# Binder design against non-heme chloroperoxidase

The target is non-heme chloroperoxidase from Bacillota, possibly one domain of it.

Target sequence: MLISLKGIDINFERLGSGKPVLILHGWGCSADTMRAVANYIAAVGREAVLLDFPGHGKSGKLSKPWGVDEYAELTEEFIERQKLRGCDALCHSFGARIAILLAAKDPGIFGKLIFTGAAGIRPKRGLKYYVKVYCFKLARTLSKVKFLDKLFRLTEKSGNAGSADYRALSGVMKTTFVKVVNKDLAPLLKNIGNETLLIWGSEDRETPLYMAKRMEREIKNSGLALIEGAGHFCFLDDYRRFCSIIKVMLEG

Starting minibinder: MRRSRRFTLDGVRFYFEYSPEKDGNNFYIYFVFFDADGRVLSSVRFRFKDRPAYEARRRALER

In silico complex, binder last:
């Protein structure tokens, strides 16, 4: 389905029925990356709501660089127009940046939060090094997803509509990524009153465990689950454990 | 060491604990996740600093 937000066509899907869960994908990914988890959410009697951010998946491209604030404003408009205020949110990596901004400024916009491999804390190393390493690791991970998809025919959409994301997008998207990762959101964590479940792979090298521990320390009502041996995409690396863990946030 | 109760919710067991700390109140809900064979898959200590948030969650789980 398409909705026009801030002059950009945004692709989205609504799966199942019941109290909604908004699913926010990571940088360089799409709604397809989160589809298996979305199907689980639908199967347990909730509504899974997925979107592709600008410059990702089947959504329109950016015509100028954005910061995280512009992505948050778009997402806030999506929530309003889709009547999703008070929905729970499941956020991967970059998607958690948006949820941190919105939840910190508007206590009622979300219900419960689930952050997995969440971004938002400024890395200890320099920004230039982080951007280089993250782009390299993300490309390798996406190649694994495409290989598994071909081997098992799990999804037909994972690489097709998202080719713009893979092609090391224009200077607009590179500039956007640098602006996004340069904004340190750690000061906002104390302003999040939402019940927040943090789920991390123990081998996550894109958003290392020290970031998860800081989020657990600073978010008032939170818990941290580790999936041993899993990486940045722990919901793919150990789907069964991930789904078992999130169940406690989906029920009730 | 505090009040604790154990509940079972479809392959999840949990209990409650209130732990007074020197820097304020911490309210805990521990979740232990099991597979179909009864083996432990994972566990989470969920800490609440807000009593109303803890009580709301506790009441929901007790239903």

Every structure and binding effect here is computed, not measured.

## Step 1

What happens on changing the binder's phenylalanine 46 to glutamate and arginine 47 to tryptophan?

Predicted binding is greatly reduced, so the starting design remains the template, the best design so far. Phe46 lay against target Leu197 and Met249, while Arg47 hydrogen-bonded to the target backbone at Glu216, Ile219 and Lys220. The variant cannot be placed reliably; burying a charge and losing those bonds may both contribute.

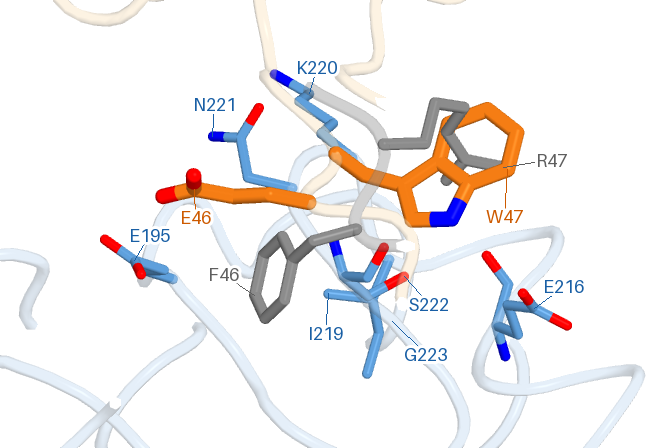
Glu46 and Trp47 overlaid on the earlier pose near target Glu216 and Ser222, with old side chains gray, new ones orange and target residues blue. Dashes in these pictures mark polar contacts in a single prediction; only those that persist from model to model count as bonds in the text.

## Step 2

How does the binder fare with phenylalanine 48 to tyrosine and lysine 49 to valine?

It scores above the template and takes its place. Tyr48 keeps the ring's packing against target Glu195 and Asn221 and adds a hydrogen bond to Glu195. Val49 still touches target Lys220, without bringing a like charge beside it. Either replacement could explain the gain.

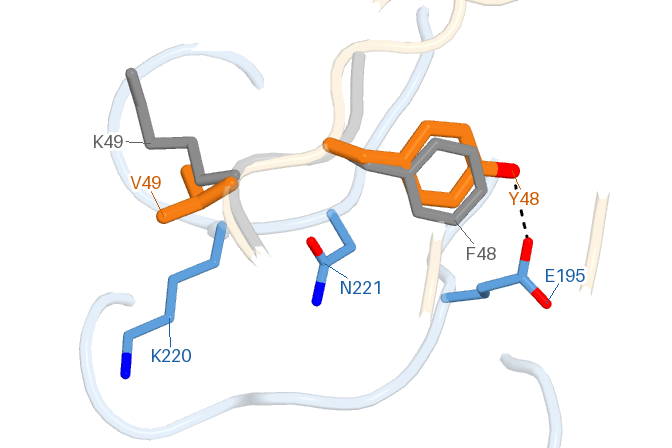
The Tyr48 and Val49 replacements beside target Glu195, Lys220 and Asn221.

## Step 3

What follows from phenylalanine 14 to isoleucine, valine 49 to glutamine, arginine 57 to tryptophan and arginine 63 to serine?

The calculation strongly disfavors the set and finds no dependable pose. Tryptophan cannot reproduce Arg57's salt bridge to target Glu195, and isoleucine may not reach target Val248 as Phe14 did, but neither effect is isolated.

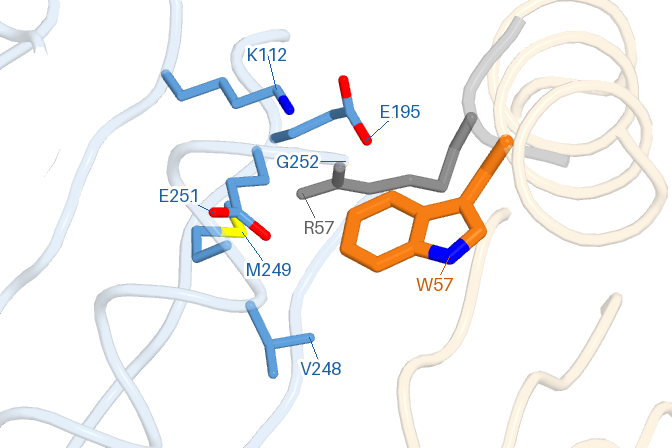
Arginine 57 to tryptophan near target Lys112, Glu195 and Glu251.

## Step 4

What about leucine 9 to phenylalanine, arginine 45 to methionine, arginine 47 to histidine and alanine 53 to asparagine?

This is a much poorer predicted binder. The pose shifts, and Met45 loses the salt bridge to target Glu216. His47 keeps the backbone pairing with target Ser222 but none of arginine's side-chain hydrogen bonds. Phe9's new packing on target Tyr40 and Tyr239 apparently cannot compensate.

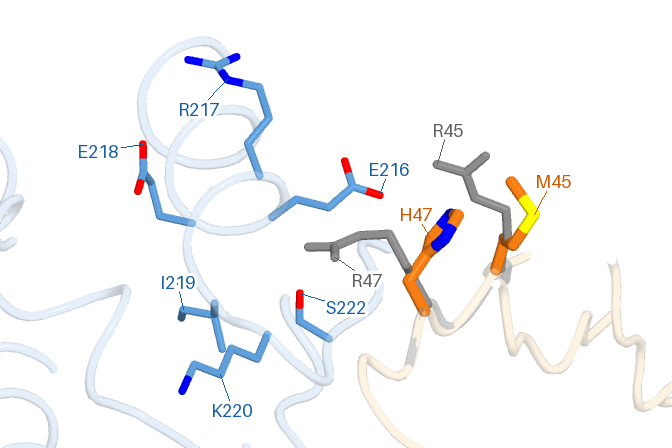
The His47 and Met45 replacements near target Glu216, Lys220 and Ser222.

## Step 5

How do leucine 9 to arginine, aspartate 10 to glycine, valine 12 to aspartate and phenylalanine 46 to alanine perform together?

They score far below the template. Arg9 and Asp12 form salt bridges to target Glu251 and Lys247, respectively, though Asp10's bridge to Lys247 disappears. Ala46 only grazes target Ser222 and Gly223, suggesting that new charge pairs cannot make up for the ring's broad packing.

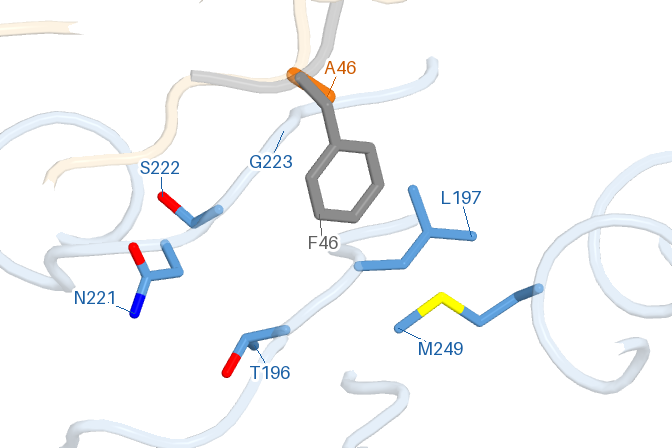
Phenylalanine 46 to alanine near target Leu197, Gly223 and Met249.

## Step 6

What does arginine 45 to tyrosine do alone?

The variant is expected to be a weaker binder. A salt bridge to target Glu216 gives way to glancing contacts, so a positive charge seems to suit this spot better than a neutral ring.

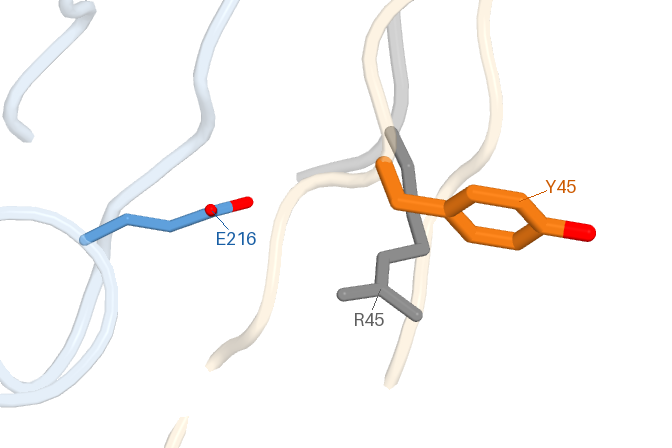
Arginine 45 to tyrosine beside target Glu216.

## Step 7

What results from leucine 41 to phenylalanine with phenylalanine 46 to glutamine?

Predicted binding is essentially unchanged, and the template stays. Gln46 trades most of the ring's packing for hydrogen bonds to the target backbone at Thr196 and Gly223. Phe41 rests on target Arg241 and Ile245, where leucine only brushed Arg241. Such gains may offset the losses, which include binder Arg45's salt bridge.

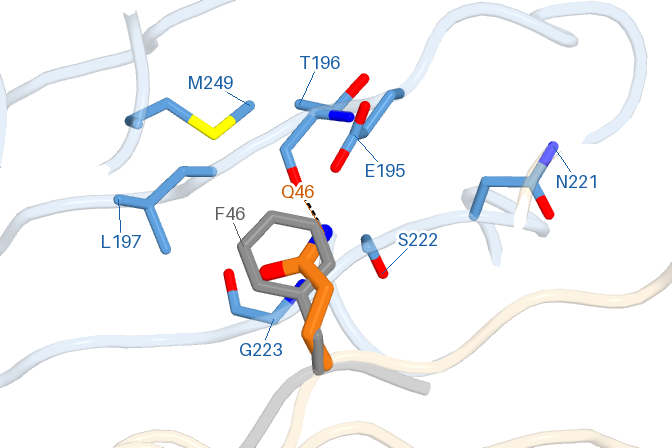
Phenylalanine 46 to glutamine among target Thr196, Ser222 and Gly223.

## Step 8

How does the design respond to phenylalanine 14 to leucine and aspartate 50 to phenylalanine?

It scores far below the template, with no trustworthy placement. Phe14 touched target Val248, and Asp50 hydrogen-bonded to target Asn221 through both backbone and side chain. A bulky nonpolar ring may suit that polar contact badly, although shrinking residue 14 could also matter.

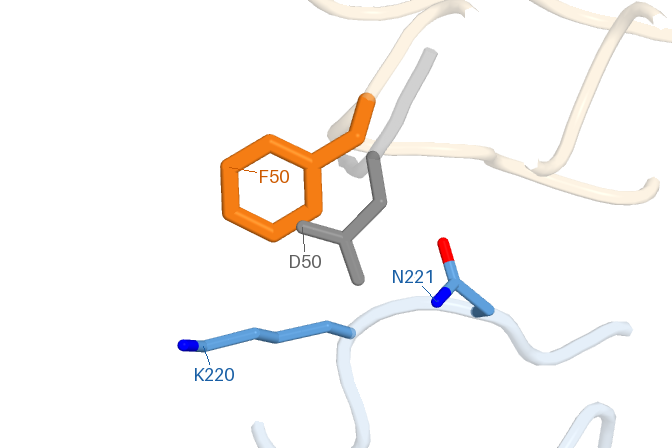
Aspartate 50 to phenylalanine near target Lys220 and Asn221.

## Step 9

What is the effect of phenylalanine 14 to tyrosine, arginine 47 to methionine, aspartate 50 to proline and arginine 57 to histidine?

A much weaker binder is expected, and its pose is uncertain. Both arginines donated hydrogen bonds to the target backbone, and Asp50 engaged target Asn221. Removing these polar anchors together is a plausible cause.

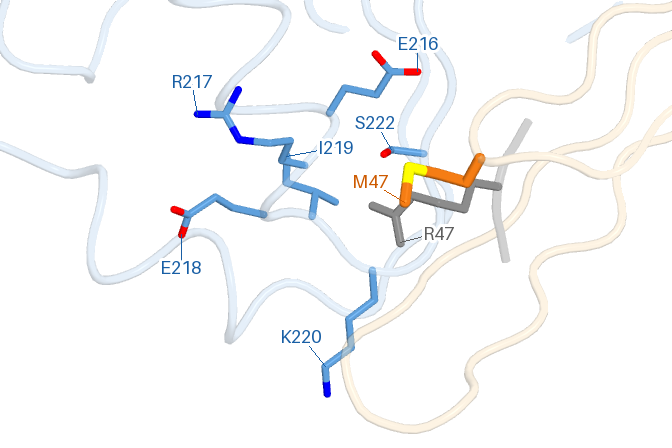
Arginine 47 to methionine, overlaid on the earlier pose near target Glu216, Ile219 and Lys220.

## Step 10

Where do serine 42 to glutamate and phenylalanine 46 to proline lead?

The pair is heavily disfavored by the calculation, which settles on no reliable complex. Ser42 hardly reached target Arg241, whereas Phe46 packed widely, including on target Leu197 and Met249. Proline removes that ring and probably distorts the binder strand, though Glu42 may share the blame.

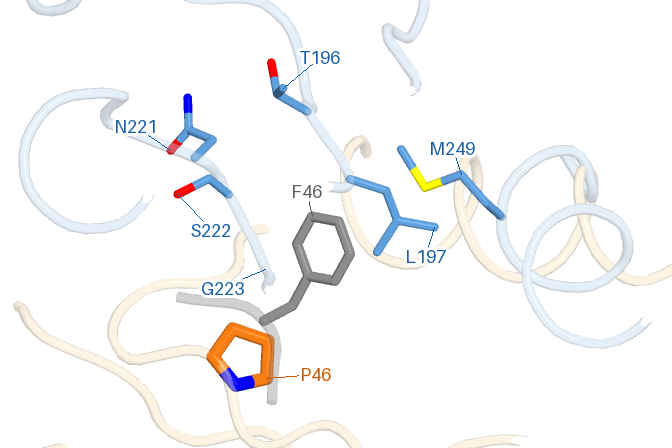
Phenylalanine 46 to proline, overlaid on the earlier pose near target Leu197, Ser222 and Met249.

## Step 11

What comes of leucine 9 to valine?

Predicted binding is improved, and Val9 enters the template. Leu9 touched target Glu251, whereas Val9 nestles among target Tyr40, Arg240, Cys243 and Ser244. Binder Phe7 gains packing and Arg5 pairs with target Glu251, while Asp10 loses its bridge to target Lys247. The compact, strand-favoring valine may let this part of the sheet sit more snugly.

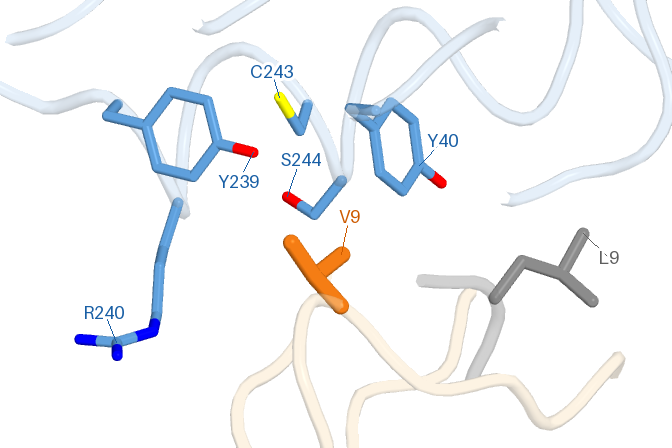
Leucine 9 to valine near target Tyr40, Arg240 and Cys243, with the old binder overlaid on the new pose.

## Step 12

How do serine 42 to valine, valine 44 to isoleucine, aspartate 50 to asparagine and alanine 53 to leucine fare?

They give a better predicted binder, which becomes the template. Val42 exchanges a hydrogen bond to target Leu226 for added packing on Ala225, and Leu53 reaches target Glu195 and Asn221, where alanine made little contact. Ile44 packs less widely than valine did, and Asn50 keeps only the backbone bond to Asn221. Added nonpolar contact may outweigh these losses, but no single replacement can be credited.

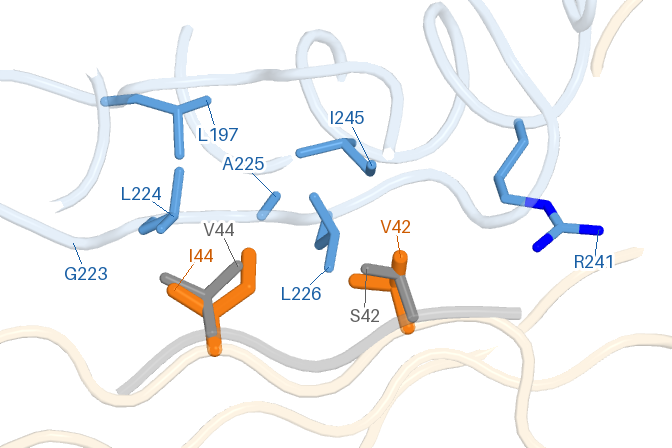
The Ile44 and Val42 replacements near target Gly223, Ala225 and Ile245.

## Step 13

What does phenylalanine 14 to alanine do?

It reduces predicted binding. In this template Phe14 leans on Arg240 and Ser244 of a target helix, while alanine makes no lasting contact. Binder Arg5 and Phe7 lose contacts too, suggesting that the ring helps position the surrounding sheet.

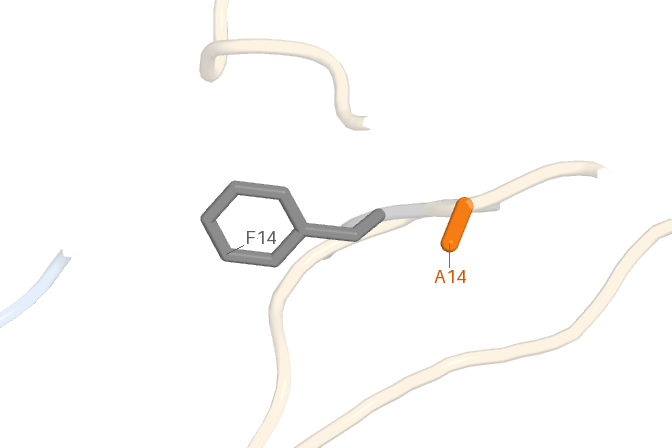
Phenylalanine 14 to alanine, with the old binder overlaid on the new pose.

## Step 14

What happens with phenylalanine 46 to isoleucine and arginine 47 to proline?

The variant scores far below the template and cannot be positioned with confidence. Proline lacks both the amide hydrogen for backbone pairing with target Ser222 and arginine's hydrogen-bonding side chain. Isoleucine may also cover target Leu197 and Met249 less well than Phe46.

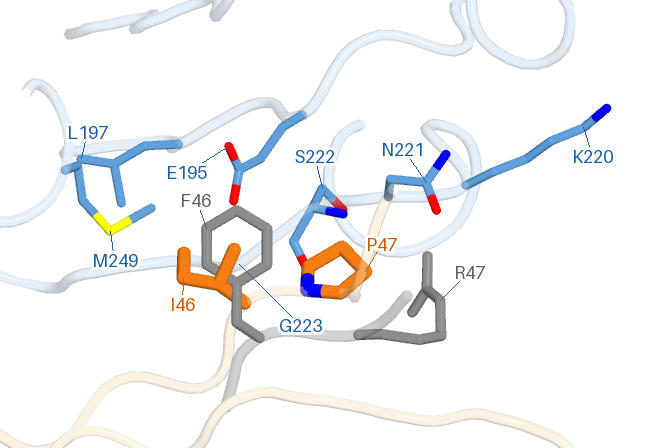
Ile46 and Pro47 overlaid on the earlier pose near target Leu197, Lys220 and Ser222.

## Step 15

How do phenylalanine 33 to leucine and valine 49 to glutamate compare with the template?

They score about level with it and are not carried forward. Glu49 preserves valine's contacts with target Lys220 and Asn221. Leu33 keeps target Ser244 but loses Ile245 and Val248, and binder Phe46 packs less widely. Despite small gains elsewhere, the contacts do not clearly explain the tie.

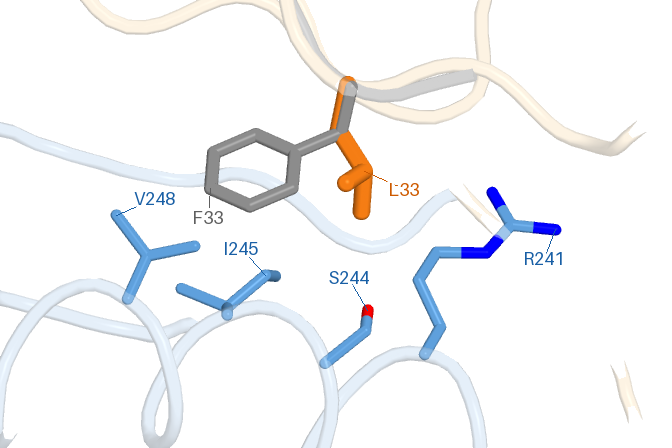
Phenylalanine 33 to leucine beside target Ser244, Ile245 and Val248.

## Step 16

What follows from arginine 57 to threonine and arginine 63 to histidine?

Predicted binding is sharply reduced, and no reliable pose emerges. Arg57 formed a salt bridge with target Glu195 and hydrogen bonds to the target backbone at Val248, Met249 and Glu251. Short, neutral threonine is unlikely to span these partners. Since Arg63 had no steady contact, position 57 is the likelier cause.

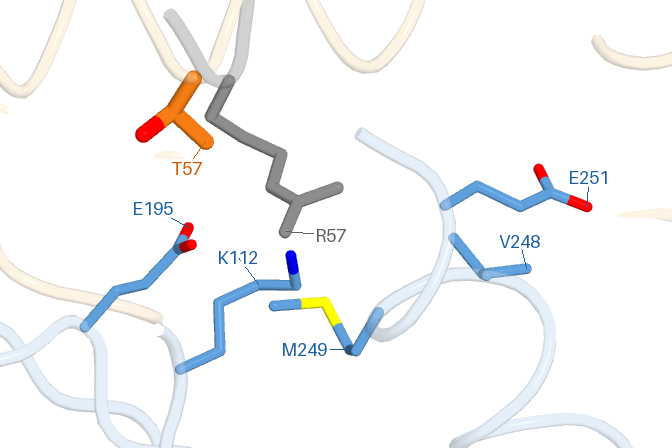
Arginine 57 to threonine, overlaid on the earlier pose near target Glu195, Met249 and Glu251.

## What this target wants

The best design comes from step 12, retains the replacements of steps 2 and 11, and is a far better predicted binder than the starting design.

Final sequence: MRRSRRFTVDGVRFYFEYSPEKDGNNFYIYFVFFDADGRVLVSIRFRYVNRPLYEARRRALER

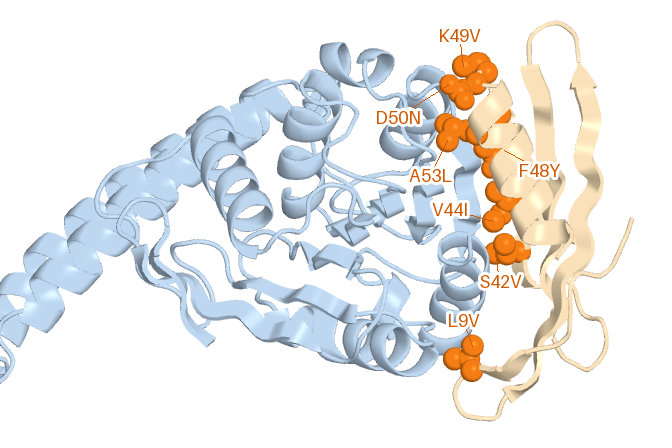
The final complex, with the target pale blue, the binder pale orange and side chains that differ from the start as orange spheres.

The predictions favor a binder strand paired with target Ser222, with Arg47 bonding to the target backbone around Glu216 to Lys220 and binder Arg57 bridging to target Glu195. Every variant lacking either arginine scores far lower, although each carries other replacements too. Binder position 46 suits a broadly packing ring, with hydrogen-bonding glutamine tolerated alongside Phe41.

Against the target helix around Ser244, the calculation favors compact Val9 and bulky Phe14. Nonpolar Val42, Ile44 and Leu53 are favored as a group with Asn50, as is hydrogen-bonding Tyr48 with Val49. Binder positions 33 and 49 appear more forgiving.

The predictions argue against alanine at binder position 14 and tyrosine at 45. Less directly, through combined replacements, they also disfavor proline at 46 or 47, alanine or glutamate at 46, and a bulky ring at 50.